# Designing a minibinder against a DUF4286 protein

The target is a DUF4286 domain-containing protein from Capnocytophaga.

Target sequence: MYVYNLTAVVEQSVLADWQEWFAAVYEPTLAAQEGLKVRVYKVLGAEEAQFAIHHEMSSTSDLQEFVKGQLQALVNQASKRFGEKVLFFGTTLHLNKEF

Starting binder: QEYLSFIFGAGDRSLSVDAPDISSDPEEAEEQFDEMEEELDEFEEEASSSKNPFARRLFSKGNPGKDALDAARAAVRAFRRRFFAELAQ

Predicted starting complex, target first:
Amino acid sequence: MYVYNLTAVVEQSVLADWQEWFAAVYEPTLAAQEGLKVRVYKVLGAEEAQFAIHHEMSSTSDLQEFVKGQLQALVNQASKRFGEKVLFFGTTLHLNKEF
Amino acid sequence: QEYLSFIFGAGDRSLSVDAPDISSDPEEAEEQFDEMEEELDEFEEEASSSKNPFARRLFSKGNPGKDALDAARAAVRAFRRRFFAELAQ
């Protein structure tokens, strides 16, 4: 099982607008993607609003295609709309152990 | 087969780093890994000198953007070592 963890750090001045965009665009777009499970975590104690968004797929090749394609397009759309007030960074994770 | 993919974005700047197409020619592979590490270093320098104080803070020491860049470097270097160890066999 493979996860792409995308962290979004959102300046308070655009948080409400970003959350509206996320619910109207990000969520419906990815809810239609077969074989993708998304979990959104709010990071506690962070100075700015910070979210950890886990994108889980069972295939590394499918995840890679998703990250390079649809995910990158969503990140680009948010960057055009919110500019430097929303920052993204993300990395790929592989489930190593579970107990 | 190793899979690496990273996204870093700050305003109109973004970096996407992917490793699945590393050449089987050792000389080309070395250049590809050098380029991946250089892109991470260049993005960090751009983020550190950004006019956006929010970006400068998050990509400075002890902050999540810097931690993510450091993790990406470590992953690239670990993959580089495994790639050439396997190639030598």
């Amino acid at each position: 099982m493979y996860v792409y963890n995308l962290t979004a750090v959102v300046e308070q001045s655009v948080l409400a607008d970003w959350q509206e965009w996320f619910a109207a665009v990000y969520e419906p777009t990815l809810a239609a993607q077969e074989g993708l499970k998304v979990r959104v975590y709010k990071v506690l104690g962070a100075e700015e609003a910070q979210f950890a968004i886990h994108h889980e797929m069972s295939s590394t090749s499918d995840l890679q295609e998703f990250v390079k394609g649809q995910l990158q397009a969503l990140v680009n759309q948010a960057s055009k709309r919110f500019g430097e007030k929303v920052l993204f960074f993300g990395t790929t994770l592989h489930l190593n152990k579970e107990f | 087969q190793e899979y690496l993919s990273f996204i870093f974005g700050a305003g109109d700047r973004s970096l996407s780093v992917d490793a699945p197409d590393i050449s089987s020619d050792p000389e080309e592979a070395e250049e590809q890994f050098d380029e991946m590490e250089e892109e991470l270093d260049e993005f960090e320098e751009e983020a550190s000198s950004s006019k956006n104080p929010f970006a400068r803070r998050l990509f400075s020491k002890g902050n999540p953007g810097k931690d993510a860049l450091d993790a990406a470097r470590a992953a690239v270097r670990a993959f580089r070592r495994r790639f050439f160890a396997e190639l030598a066999q």

Every structure and outcome here is a computational prediction, untested by experiment.

## The first strand and its surroundings

Binder Y3, in the loop before the first strand, rests against target T60, L63, Q64 and T92 and hydrogen-bonds to the Q64 backbone. Is the effect of Y3E on affinity positive, negative or null?

Result: Negative, by prediction. The variant has no reliable docked position. A charged glutamate probably cannot replace the broad ring against this partly nonpolar patch.

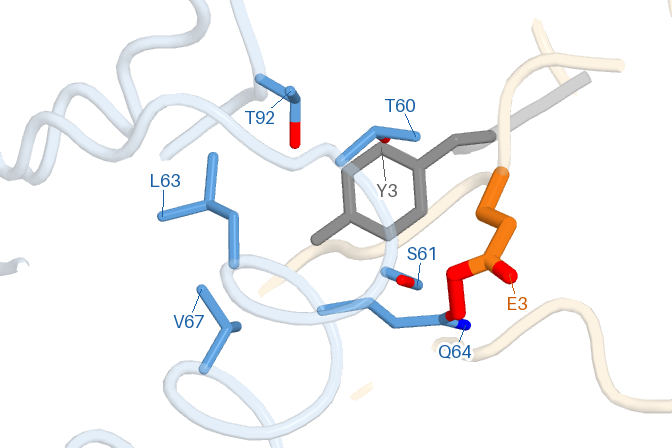
Y3E near target T60, L63, Q64 and T92, with the old side chain gray, the new one orange and target residues blue. In every panel, a dashed line is a polar contact in that particular model; a bond that most other predictions lack is treated as absent in the text.

Binder A55, in the second helix, only grazes target L87. In which direction does A55S push binding?

Result: Nowhere; predicted binding stays put. Serine meets target E84, and binder R13 gains a salt bridge to E84 while binder N52 loses a hydrogen bond to it. These shifts may cancel out.

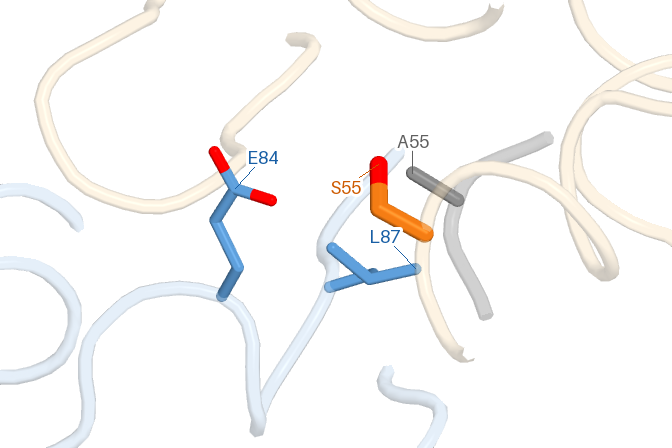
A55S beside target E84 and L87.

Binder F8, in the first strand, lies against target F89, and binder D18, in the second strand, touches target K68. If the parent sequence, the best design so far, acquired F8H/D18E, which way would binding move?

Result: Downward, most likely. No dependable binding arrangement emerges. Polar histidine may be a poor partner for target F89, but its effect cannot be separated from that of D18E.

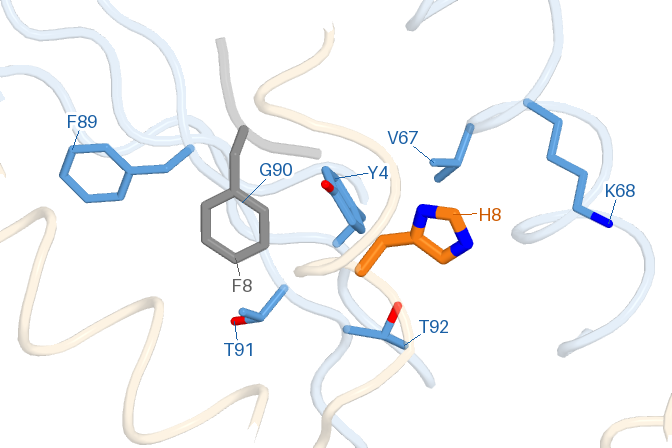
F8H, overlaid on the earlier design's pose, near target Y4, F89, G90 and T91.

## The second helix

Binder L58 sits against the nonpolar target residues V9 and L87. Would L58I hurt the binder's grip?

Result: No, it is predicted to improve it. Isoleucine keeps the same partners, while nearby binder F54 gains contact with target V10, E11 and K85, and binder N52 gives up hydrogen bonding to target E84. The different branching may seat the helix better. L58I joins the parent sequence.

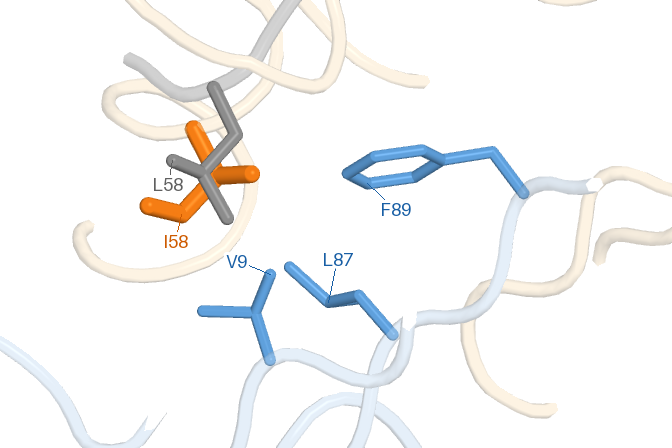
L58I with target V9, L87 and F89.

Binder F54 now spreads across target V9, V10, E11, E48, K85 and L87. Does F54Q give better affinity than the parent sequence has?

Result: No, poorer predicted affinity. Of those partners, glutamine keeps only E48. A flexible polar side chain seems unable to cover the surface that the ring does.

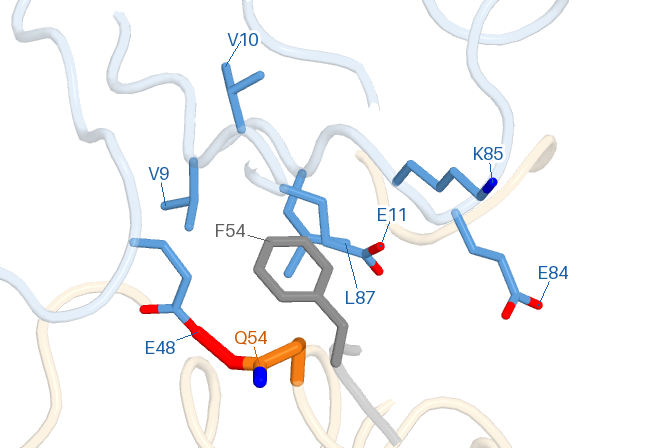
F54Q among target V9, V10, E11, E48, K85 and L87.

## The strand pairing and the loop by target E84

In the binder's first strand, S5 lightly brushes target Y4, V67 and G90 through T92, while G9 pairs backbone to backbone with target F88. What does S5A/G9A do to the interaction?

Result: It tightens the modelled interaction. A5 remains a glancing contact, while A9 keeps the pairing and adds packing against F88. That added methyl group is a plausible cause, though neither substitution is tried alone. Both enter the parent sequence.

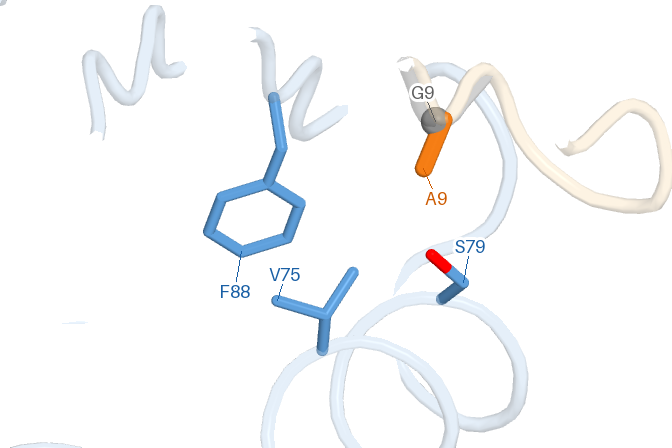
G9A near target V75, S79 and F88.

Binder N52, in the loop before the second helix, leans on target E84. Is the effect of N52S positive, negative or null?

Result: Null, as computed. Serine touches E84 too, suggesting that either small polar residue serves here.

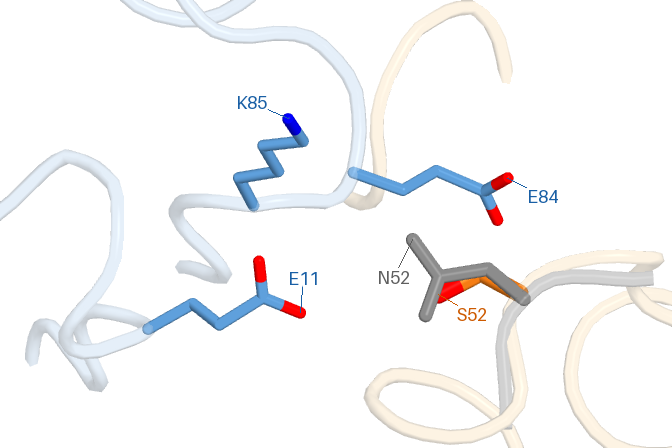
N52S near target E11, E84 and K85.

Binder F8 and binder A68, in the third helix, both contact target F89. In which direction does F8L/A68E push binding?

Result: Sharply downward, in the prediction. Both new residues still reach F89, but binder Y3 loses its packing on target T92 and binder A55 leaves target L87. Removing a ring and placing a charge beside F89 could each be costly.

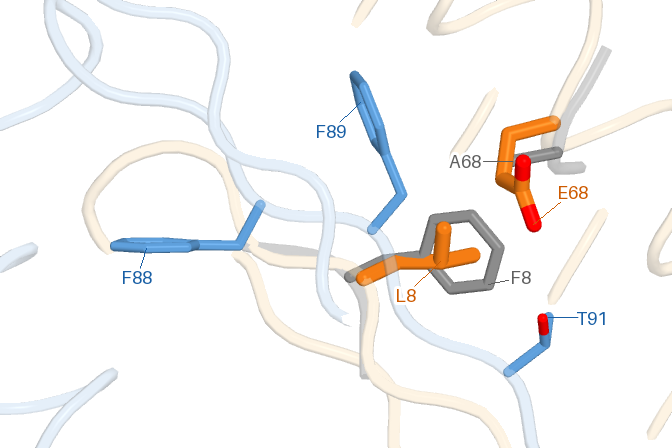
F8L/A68E with target F88, F89 and T91.

Suppose the parent sequence acquires only F8A, changing that same partner of target F89. Which way would binding move?

Result: Downward, most likely. Alanine still touches F89 but offers far less surface. This isolates position 8 and suggests that the large ring matters, consistent with both earlier variants there.

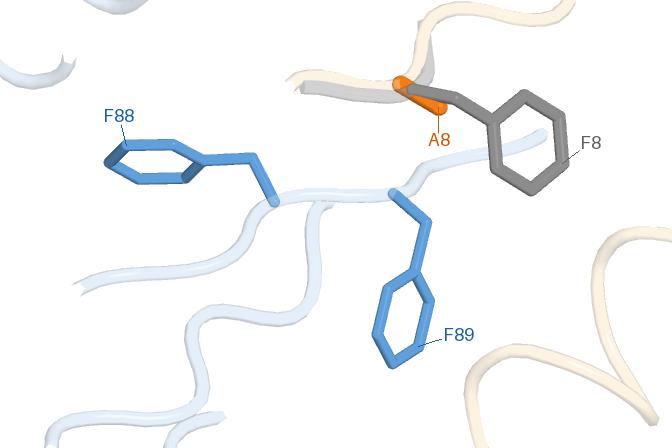
F8A beside target F88 and F89.

Binder S50, a loop residue, hydrogen-bonds to target E84. Would S50G hurt the binder's grip?

Result: Yes, predicted binding weakens greatly. Glycine makes no lasting target contact, and binder A55 also parts from E84. Besides removing the hydroxyl, glycine may make the loop too flexible to position the next helix.

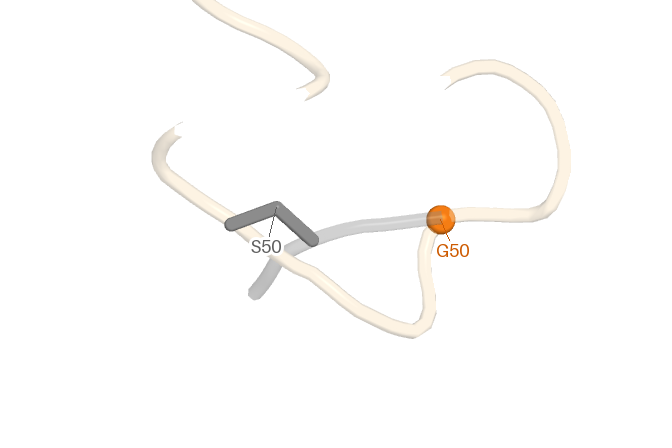
S50G, with the old binder overlaid on the new pose and no target residue close enough to draw.

## The face over target V9 and L87

Binder I58 lies against target V9 and L87. Does I58P give better affinity than the parent sequence has?

Result: No, far poorer predicted affinity. The binder finds no convincing placement. Proline lacks the backbone NH that a helix needs, so it probably distorts the segment that also carries binder F54.

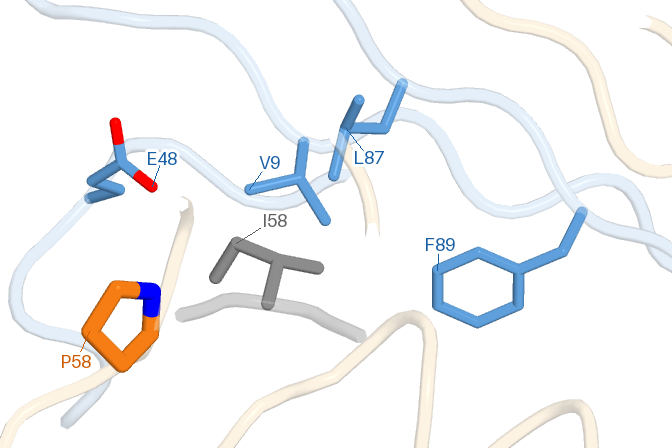
I58P near target V9, E48, L87 and F89.

## Around the second strand

Binder A19, in the loop after the second strand, has no consistent contact with the target. What does A19L do to the interaction?

Result: It tightens it, according to the prediction. Leucine makes no consistent contact either, but binder Y3 and A5 gain backbone hydrogen bonds to target T92, and target V67 now meets binder Y3 in place of I7. The effect appears indirect, perhaps through packing within the binder. A19L is carried into the parent sequence.

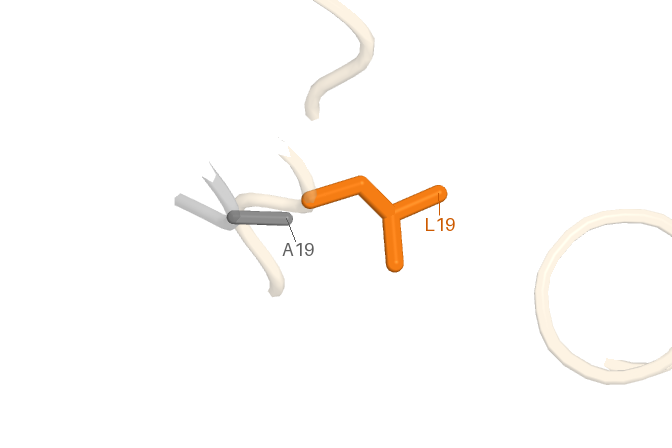
A19L, with no target residue close enough to draw.

Binder S16, in the second strand, hydrogen-bonds to target Q72. Is the effect of S16L positive, negative or null?

Result: Null, as modelled. Leucine only skims target V67, K68 and Q72. Binder I7 gains contact with target L6 and L71 while binder D18 leaves target K68, so gains may offset losses.

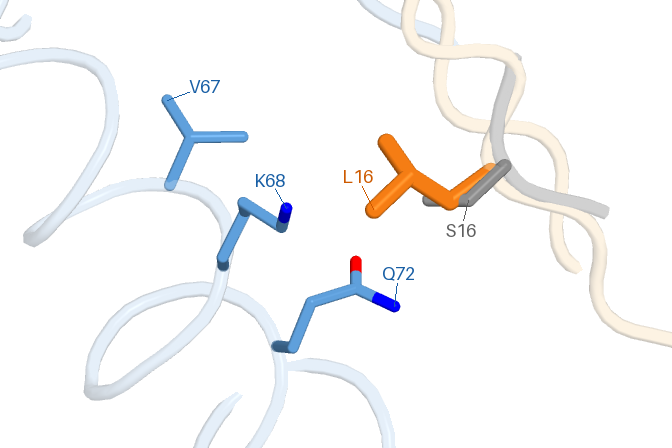
S16L near target V67, K68 and Q72.

## The sheet contacts and target E84

Binder F6, in the first strand, rests on target T91, and binder P64, in the third helix, on target F89. In which direction does F6N/P64K push binding?

Result: Steeply downward, by prediction. N6 hydrogen-bonds to target Y4 and the G90 backbone, and K64 bonds to target Q50 while still touching F89. However, binder Y3 and A5 lose their backbone bonds to target T92, and A5 its bond to target Y4. The new polar contacts apparently fail to repay a disturbed strand, and either substitution could be responsible.

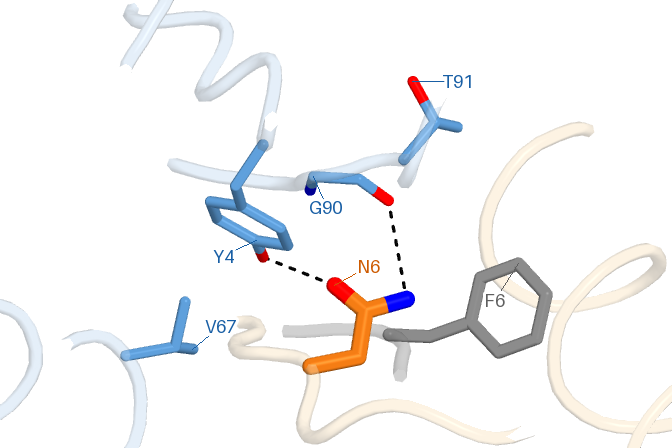
F6N with target Y4, V67, G90 and T91.

Binder R13, in the second strand, forms a salt bridge with target E84. If the parent sequence acquired R13K, which way would binding move?

Result: Probably nowhere; it stays flat. Lysine keeps the charge but holds no persistent contact, suggesting that this bridge contributes little.

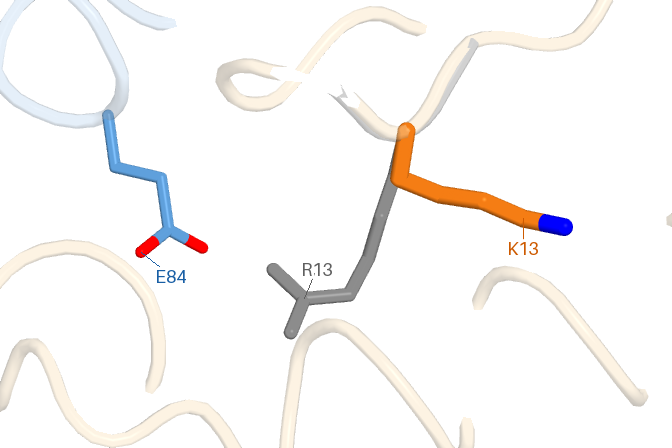
R13K and target E84.

Binder I7, in the first strand, packs against target Y4 and makes backbone hydrogen bonds with Y4 and G90. Binder E38, in the first helix, has no regular target partner. Would I7T/E38R hurt the binder's grip?

Result: No, predicted binding holds steady. T7 keeps the backbone bonds and trades packing on Y4 for a hydrogen bond, while R38 stays out of contact. Threonine, branched like isoleucine, plausibly preserves the strand's shape.

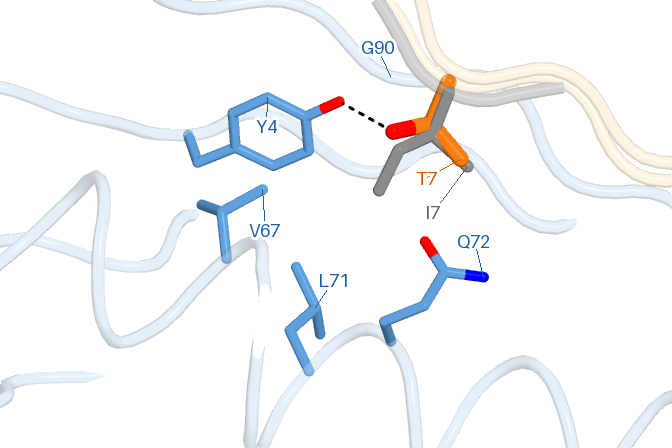
I7T near target Y4, V67, L71 and G90.

Binder A55, in the second helix, now touches target E84 and L87. Does A55V give better affinity than the parent sequence has?

Result: No, about equal predicted affinity. Valine keeps only E84, so position 55 seems tolerant of modest changes. Binder S50 also loses its hydrogen bond to E84, hinting that this bond alone does not explain the cost of S50G.

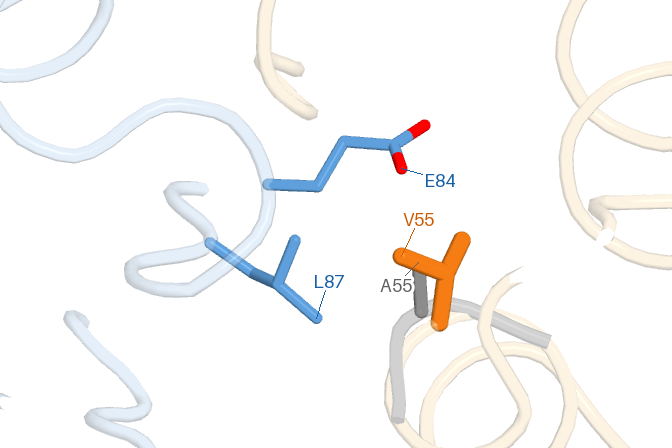
A55V beside target E84 and L87.

## What this target wants

The best design carries S5A/G9A/A19L/L58I. It is predicted to bind far better than the starting binder, with a confidently modelled interface.

Final binder: QEYLAFIFAAGDRSLSVDLPDISSDPEEAEEQFDEMEEELDEFEEEASSSKNPFARRIFSKGNPGKDALDAARAAVRAFRRRFFAELAQ

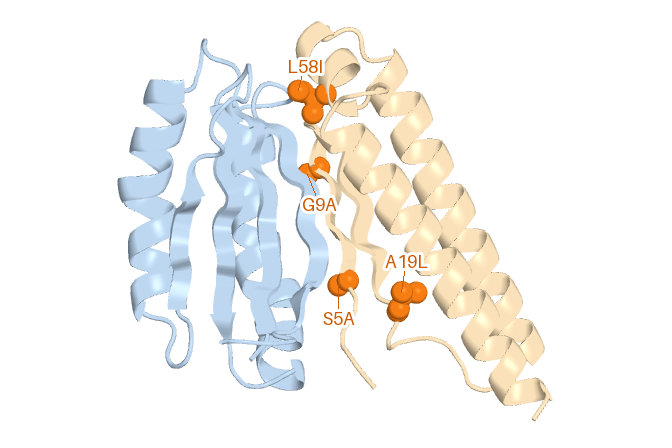
The final complex, with the target pale blue, the binder pale orange and side chains that differ from the start as orange spheres.

The predictions favor a binder strand that pairs with target F88 and G90 and bonds through its backbone to target Y4 and T92. Aromatic side chains carry much of the interface: binder Y3 against the target helix at T60 to V67, binder F8 on target F89, and binder F54 across target V9 to E11, E48, K85 and L87. Isoleucine is preferred to leucine at binder position 58, over target V9 and L87. Alanines at binder positions 5 and 9 are favored as a pair, as is leucine at 19, despite its lack of direct contact.

Binder positions 13, 16, 52 and 55 accept the substitutions tried with little predicted change, as do 7 and 38 when changed together. The predictions argue against glutamate at 3, alanine at 8, glutamine at 54, glycine at 50 and proline at 58. They also favor keeping binder F6, P64 and A68 nonpolar, though that evidence comes only from paired substitutions. Overall, preserving the strand pairing and nonpolar packing is expected to matter more than adding polar contacts.